Researcher: The target is an HTH araC/xylS-type domain-containing protein from Paenibacillus: MERQYRYFERIIAYMEGNYMKDLSLEQLCAEVSLSTTYVNHILKSCTHRTFIHVLNEIRIKKACEYLEDDRLKVREIAEKTGFRSSKYFIKIFKDMQGVTPGQYKR

The starting nanobody, numbered sequentially, is: QVQLQESGGGLVQAGGSLRLSCAASGTILSINTMGWYRQAPGKERELVAGIFGRGYILYADSVKSRFTISRDNAKNTVYLQMNSLKPEDTAVYYCAALDSSENRPLYWGQGTQVTVSS

A model of the two together, with the target as the first chain:
Amino acid sequence: MERQYRYFERIIAYMEGNYMKDLSLEQLCAEVSLSTTYVNHILKSCTHRTFIHVLNEIRIKKACEYLEDDRLKVREIAEKTGFRSSKYFIKIFKDMQGVTPGQYKR
Amino acid sequence: QVQLQESGGGLVQAGGSLRLSCAASGTILSINTMGWYRQAPGKERELVAGIFGRGYILYADSVKSRFTISRDNAKNTVYLQMNSLKPEDTAVYYCAALDSSENRPLYWGQGTQVTVSS
């Protein structure tokens, strides 16, 4: 119970330190020395979300911060936040924010 | 050591609002994660809302859109604004802080009672 929340913090801290990289669930599990089953259990219990959903939430929050800088293009923000393509980034951003990155800047 | 002092609990009618505060002393040491947990009689303590790591905010699904967690770094204080309260929100609410130092202790406040009457 309290141990579960300490593991959850470790999981989130690692994801926040590494969201910009090609981060996989397997890499996360190896780093925190927990099984895939247990990491998935912690994420479901604490967030009701999958690994990729949580990772995308972190990436999109950081993207919103980058969008405050008028000098950064959408493609650059997608790269800086770890998305493989601008098109996928725009899709996920709109899914989570309700507007495109371009509309968010306005 | 870190001490956590909760305030703002009480009795409120359904549909009402309360604002909980948790002031931490000694937080300049390593406290990066603070949050609110709650425990109803006969139930396990559950996370309500937390600010984790550098700013990842998490809400329990049951309180999403109704509760807002915020932090005043200058006062080392975390807040929980609770709107549209329901009888199901009745519980003792605990502030918690996770020290990011090597010892990594989890600190708990003493709790504040929130009671929502129908």
């Amino acid at each position: 119970m309290e141990r579960q929340y300490r593991y959850f913090e470790r999981i989130i801290a690692y994801m926040e330190g590494n969201y910009m990289k090609d981060l996989s669930l397997e890499q996360l599990c190896a780093e925190v020395s927990l099984s895939t089953t247990y990491v998935n259990h912690i994420l479901k219990s604490c967030t009701h979300r999958t690994f990729i959903h949580v990772l995308n939430e972190i990436r999109i929050k950081k993207a919103c911060e980058y969008l405050e800088d008028d000098r950064l293009k959408v493609r650059e923000i997608a790269e800086k936040t770890g998305f493989r393509s601008s098109k996928y980034f725009i899709k996920i951003f709109k899914d989570m924010q309700g507007v495109t990155p371009g509309q968010y800047k306005r | 050591q870190v001490q956590l002092q909760e305030s703002g609990g009480g009795l409120v009618q359904a549909g009402g609002s309360l604002r909980l505060s948790c002031a931490a002393s000694g937080t300049i040491l390593s406290i990066n994660t603070m949050g609110w947990y709650r425990q109803a009689p006969g139930k396990e303590r559950e996370l309500v809302a937390g600010i984790f790591g550098r700013g990842y905010i998490l809400y329990a699904d049951s309180v999403k859109s109704r509760f807002t967690i915020s932090r005043d770094n200058a006062k080392n204080t975390v807040y929980l604004q609770m709107n549209s309260l329901k009888p199901e929100d009745t519980a003792v609410y605990y502030c918690a802080a996770l020290d990011s130092s090597e010892n990594r202790p989890l600190y708990w406040g003493q709790g504040t009672q929130v009671t929502v009457s129908s």

Modeller: All structures and outcomes here are computed predictions, not laboratory measurements.

Researcher: What does F52D+R54H+L58F do in the nanobody's CDR2 loop?

Modeller: Phe52 lies against the target's Phe8 and Glu9, Arg54 hydrogen-bonds through the backbone to target Glu16, and Leu58 rests on target Phe8, Cys46 and Thr47. With these changes, computed binding goes down sharply, and no reliable pose emerges. Aspartate beside the target's Glu9 may be repelled, though any of the changes could be responsible.

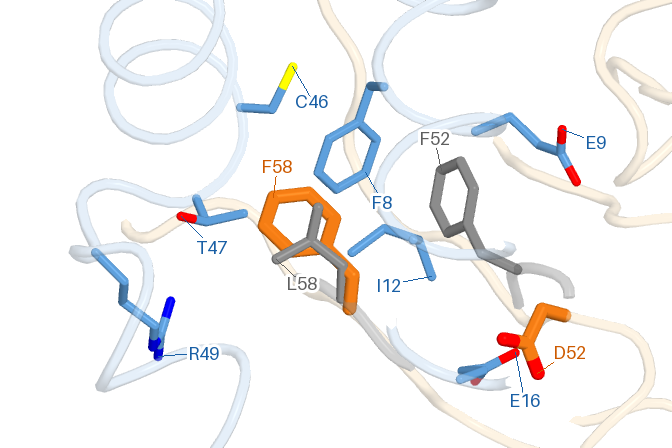
F52D and L58F laid onto the parent's pose near target Phe8, Glu9 and Thr47, with old side chains gray, new ones orange and target residues blue. In every panel, a dashed line is a polar contact in that particular model; only those that persist from model to model count as bonds in the text.

Researcher: And Y56F+L58F+L98Y?

Modeller: Tyr56, in CDR2, nestles against the target's Ile12, Val54, Glu57 and Ile58, with a hydrogen bond to Glu57 and a backbone one to Glu16. Leu98, in CDR3, touches target Arg6 and Glu9. This candidate is expected to be a much weaker binder, and its placement is uncertain. Losing the tyrosine hydroxyl could matter, as could crowding from the rings replacing both leucines.

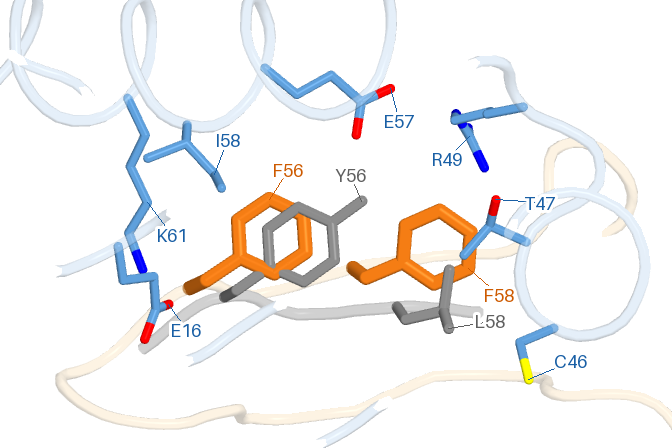
Y56F and L58F near target Cys46, Thr47, Glu57 and Ile58.

Researcher: G55S+L58N+L98I replaces the same leucines, plus Gly55, which has a backbone hydrogen bond to the target's Lys61. What happens?

Modeller: Computed binding stays about level, so the parent is retained. Ser55 makes a backbone bond to target Glu16 and touches Lys61. Asn58 bonds to the backbone of target Cys46 and touches Thr47, while Ile98 meets target Tyr5 and Glu9. The new polar contacts may offset lost nonpolar packing.

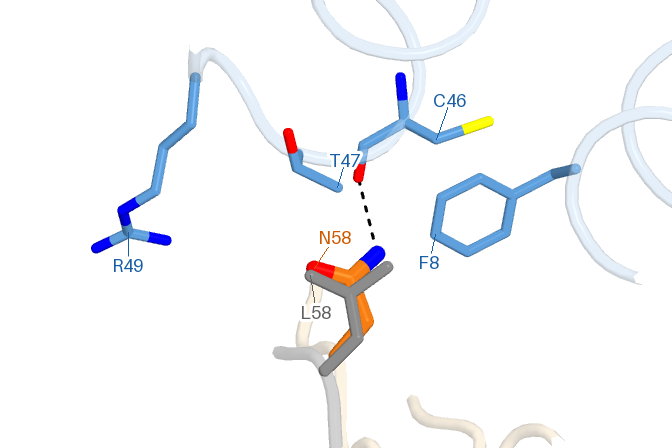
L58N beside target Phe8, Cys46, Thr47 and Arg49.

Researcher: What about F52S+Y56A+R104H?

Modeller: It replaces both of those CDR2 rings, along with CDR3's Arg104, which only grazes the target's Arg6. The combination is computed to be strongly unfavorable, with no dependable pose. Serine and alanine probably leave the nonpolar surface around target Phe8 and Ile12 uncovered.

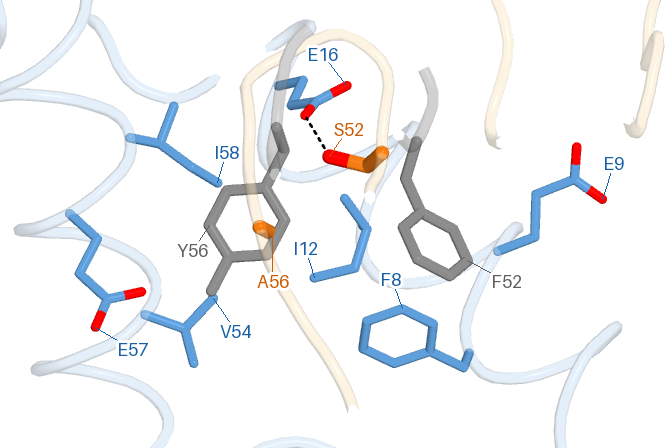
Y56A and F52S near target Phe8, Glu9, Ile12 and Ile58.

Researcher: How does L29S+T33S+R104Y fare, pairing that CDR3 position with CDR1?

Modeller: Leu29 has no consistent contact, and Thr33 leans on the target's Glu9. Computed binding goes up substantially, making this the parent. Ser29 stays free, Ser33 hydrogen-bonds to target Glu9, and Tyr104 lies against target Arg10. Exchanging a positive charge for a ring plausibly suits this arginine-bearing helix, but the gain belongs to the changes together.

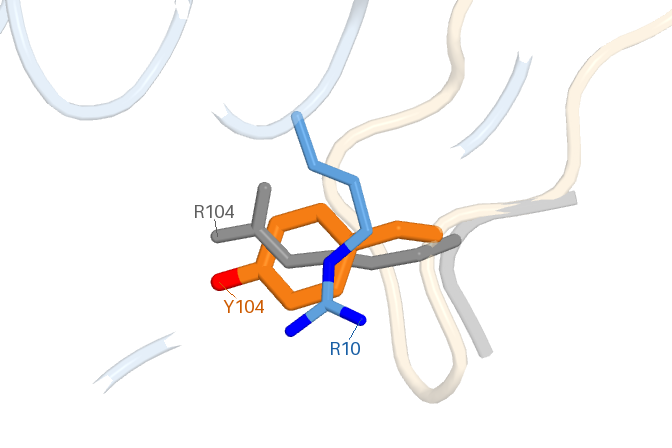
R104Y beside target Arg10, with the old binder laid onto the new pose.

Researcher: Tyr59, in CDR2, only brushes the target's Arg49. What does Y59F do?

Modeller: Computed binding hardly moves, and the parent stays. Phe59 is just as peripheral, so the hydroxyl seems to contribute little.

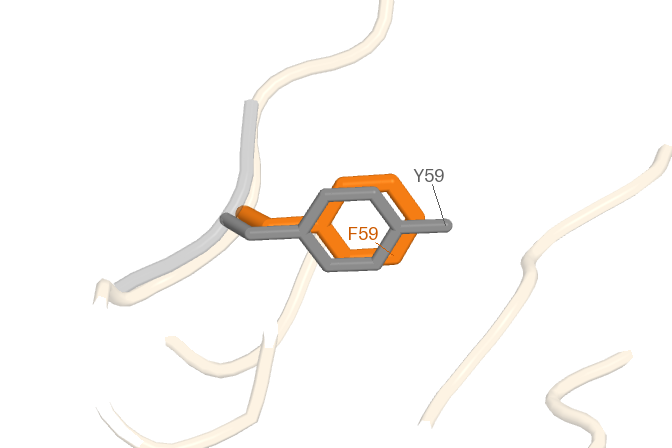
Y59F, with no target residue close enough to draw.

Researcher: And Y59H+Y104A, which also replaces the ring lying on the target's Arg10?

Modeller: That is expected to be a far weaker binder. His59 remains marginal, Ala104 makes a backbone bond to target Arg6, and the binder's Phe52 loses target Glu9. Removing the ring from Arg10 is the likelier cause, although histidine's effect isn't separated.

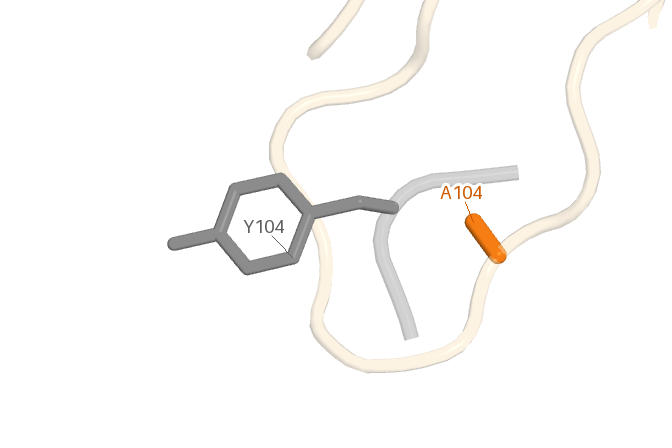
Y104A with the old binder laid onto the new pose and no target residue close enough to draw.

Researcher: What about G55S by itself?

Modeller: In the current parent, Gly55 has no lasting contact with the target. The change is computed to be favorable and is carried forward. Ser55 makes backbone hydrogen bonds to target Glu16 and Lys61, perhaps because serine restrains the loop more than glycine does. The pose also shifts: the binder's Asn32 replaces Ser33 and Tyr37 in bonding to target Glu9, and its Leu47 and Phe52 settle against target Tyr5.

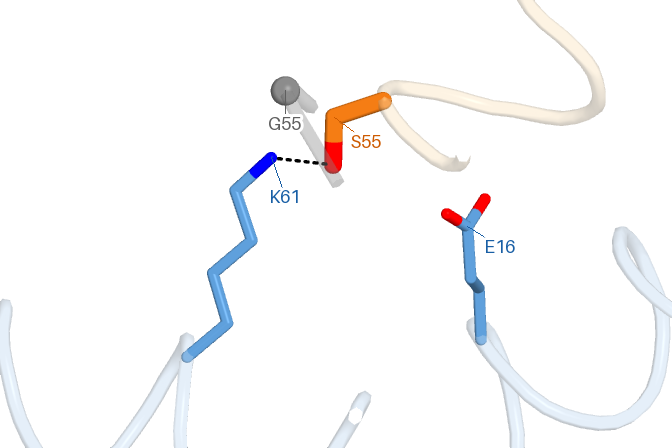
G55S beside target Glu16 and Lys61.

Researcher: Asn103, in CDR3, is at the edge of the target's Arg6. How does N103D do?

Modeller: It is computed to be about neutral and isn't kept. An acid might pair with arginine, but Asp103 still scarcely reaches it. Framework Trp108 picks up target Glu2 without evident benefit.

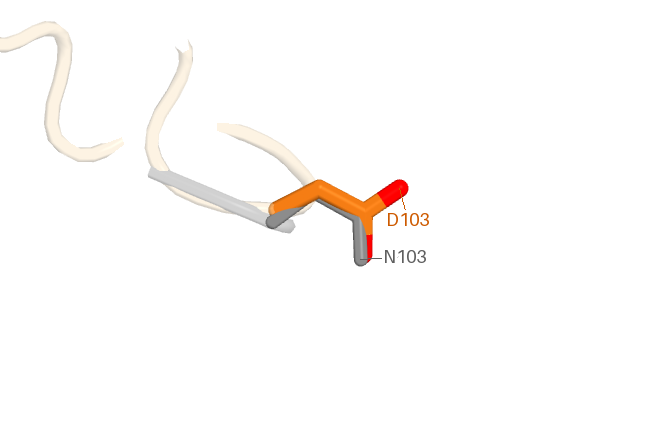
N103D, with no target residue close enough to draw.

Researcher: What comes of R54N+L58Y?

Modeller: Besides its backbone bond to the target's Glu16, Arg54 now forms a salt bridge with target Glu65, though it sits near the like charge of target Lys62. Leu58 still covers target Phe8, Cys46 and Thr47. Computed binding goes down steeply, leaving no trustworthy pose. Asparagine cannot make the salt bridge, and tyrosine may be too bulky at 58.

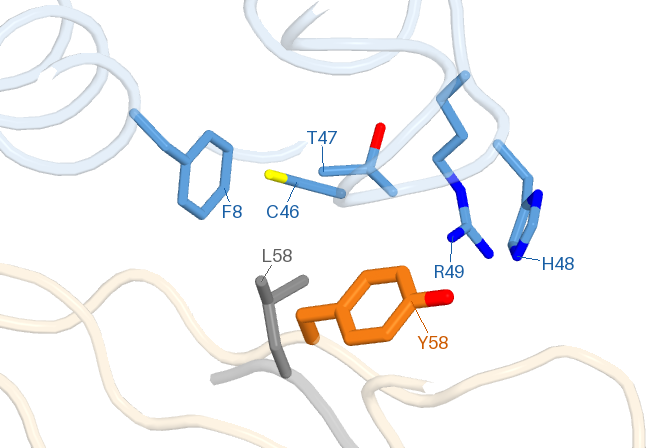
L58Y near target Phe8, Cys46, Thr47 and His48.

Researcher: And F52L+G53Q+L58F?

Modeller: Alongside Leu58, Phe52 spans the target's Tyr5, Phe8 and Glu9, and Gly53 has a backbone bond to that glutamate. The candidate is expected to be a much weaker binder, and the model cannot place it with confidence. Glutamine may not fit where the backbone approaches so closely, but the changes at 52 and 58 are also suspects.

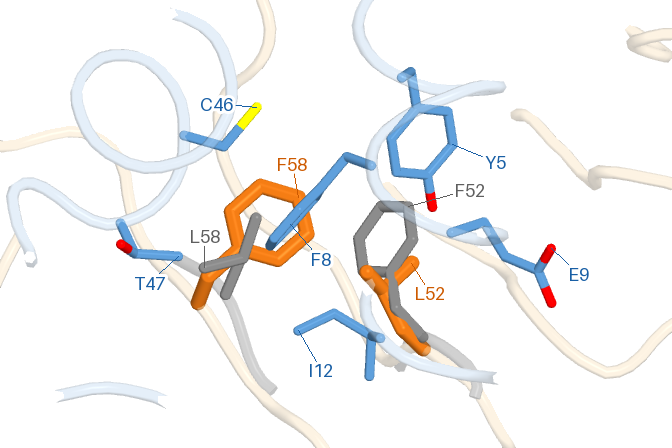
F52L and L58F near target Tyr5, Phe8, Glu9 and Thr47.

Researcher: F52Y+G53A+Y104F alters the same CDR2 pair, plus Tyr104, which now touches the target's Arg6, Glu9 and Arg10. What is the result?

Modeller: These changes are computed to be highly unfavorable, and the pose moves. Tyr52 touches target Glu9 and Ile12 but not Tyr5 or Phe8, Ala53 meets target Glu16 without the bond to Glu9, and Phe104 keeps only target Arg10. Ser55 also loses its bond to target Glu16. Even small additions may unseat this snug loop, though the missing hydroxyl at 104 could contribute.

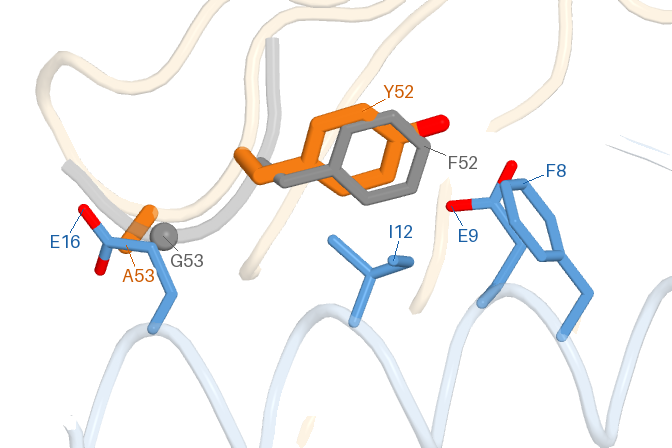
F52Y and G53A near target Phe8, Glu9, Ile12 and Glu16, with the old binder laid onto the new pose.

Researcher: What does Y56R+L58G do?

Modeller: Tyr56 now reaches the target's Phe8 and Thr47, both shared with Leu58, as well as Ile12, Val54, Glu57 and Ile58. Computed binding goes down a long way, without a credible pose. Arginine probably brings charge into a largely nonpolar groove, while glycine leaves a gap next door.

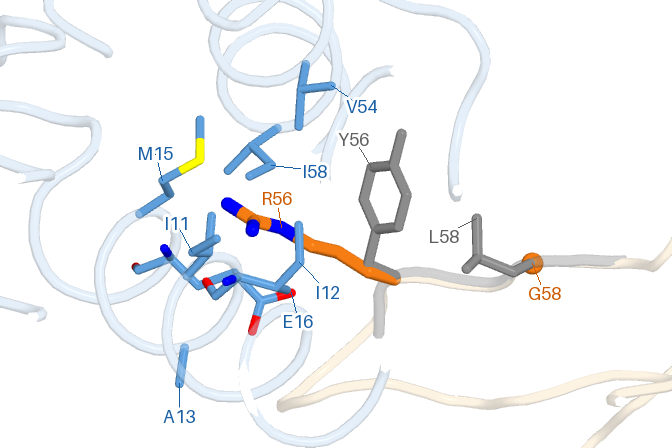
Y56R and L58G laid onto the parent's pose near target Ile12, Glu16, Val54 and Ile58.

Researcher: And S55G+Y56F+L58F, which alters those two residues and the serine bonded to the target's Glu16 and Lys61?

Modeller: A far weaker binder is expected. Gly55 hardly meets either partner. Phe56 still touches target Ile12, Glu57 and Ile58, but lacks the hydrogen bond to Glu57. Phe58 lies on target Thr47 and Arg49, and neither ring reaches target Phe8. Reversing the helpful serine probably explains part of the loss, and poorer seating of the rings may add to it.

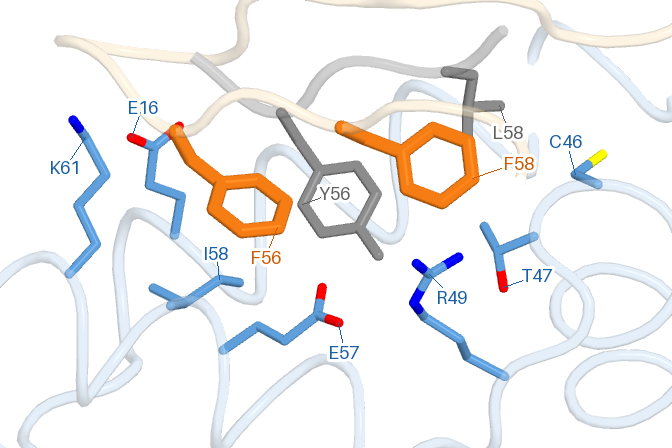
Y56F and L58F near target Glu16, Thr47, Arg49 and Glu57.

Researcher: How about P105Q+L106M in CDR3?

Modeller: Pro105 makes no regular contact, while Leu106 rests on the target's Glu2. Computed binding goes up, and this becomes the parent. Gln105 stays free and Met106 keeps target Glu2, so their own contacts don't explain the gain. However, framework Tyr37 and Trp108 now reach target Met1, and Trp108 also touches Glu2. A more flexible loop may let the framework settle against the target's N-terminus.

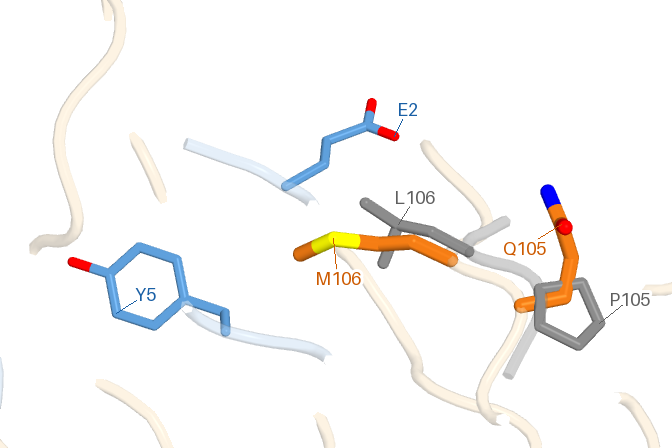
L106M and P105Q near target Glu2 and Tyr5.

Researcher: What does L58V do to the leucine covering the target's Phe8, Cys46 and Thr47?

Modeller: Computed binding is essentially unchanged, so leucine stays. Val58 touches only target Phe8, and the binder's Tyr37 and Phe52 lose target Met1 and Tyr5, respectively. Some shrinkage at 58 seems tolerable.

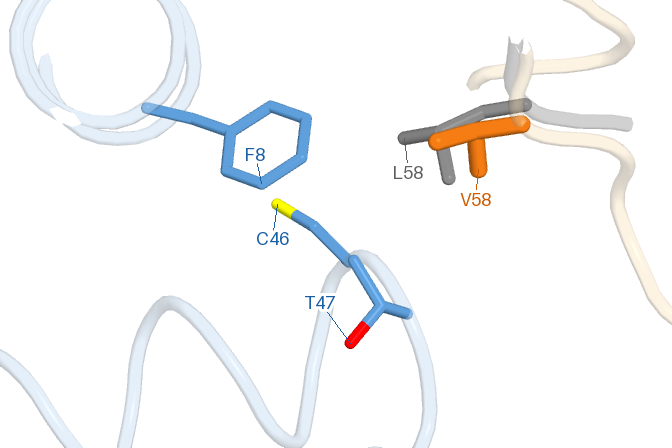
L58V beside target Phe8, Cys46 and Thr47.

Researcher: Which design comes out best overall?

Modeller: The one carrying L29S+T33S+G55S+R104Y+P105Q+L106M. It has a confidently modelled interface and is expected to be a much stronger binder than the start.

Its sequence is: QVQLQESGGGLVQAGGSLRLSCAASGTISSINSMGWYRQAPGKERELVAGIFGRSYILYADSVKSRFTISRDNAKNTVYLQMNSLKPEDTAVYYCAALDSSENYQMYWGQGTQVTVSS

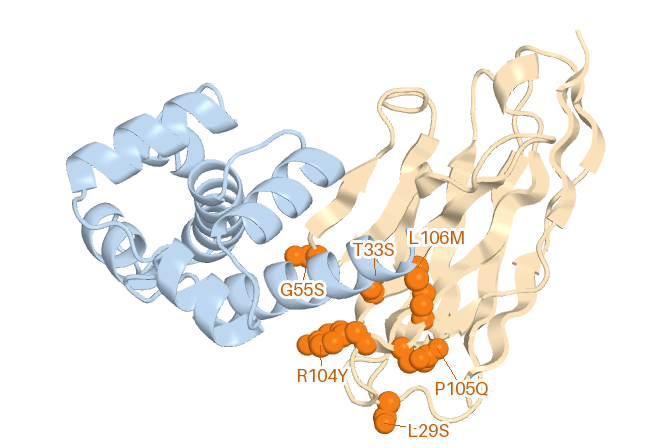
The final complex, with the target pale blue, the binder pale orange and side chains that differ from the start as orange spheres.

Researcher: So what does this target want from a binder?

Modeller: The predictions favor an interface built on CDR2. Phe52 covers the target's Tyr5, Phe8, Glu9 and Ile12, while Tyr56 fills the neighboring nonpolar groove and bonds to target Glu57. Between them, Gly53 allows a close approach to target Glu9, Arg54 pairs with target Glu65, and Ser55 supports backbone bonds to target Glu16 and Lys61. Position 58 suits a modest side chain such as leucine or valine.

Elsewhere, the favored design has a small serine at 33 against target Glu9, tyrosine at 104 against target Arg10, and Met106 with framework Tyr37 and Trp108 around the target's N-terminus. The conservative changes at 59 and 103 make little computed difference.

The predictions argue against replacing Phe52, Arg54 or Tyr56, enlarging Gly53, putting a ring at 58 or stripping the ring from 104. Each of those appears only alongside other changes, so the individual penalties remain inferences.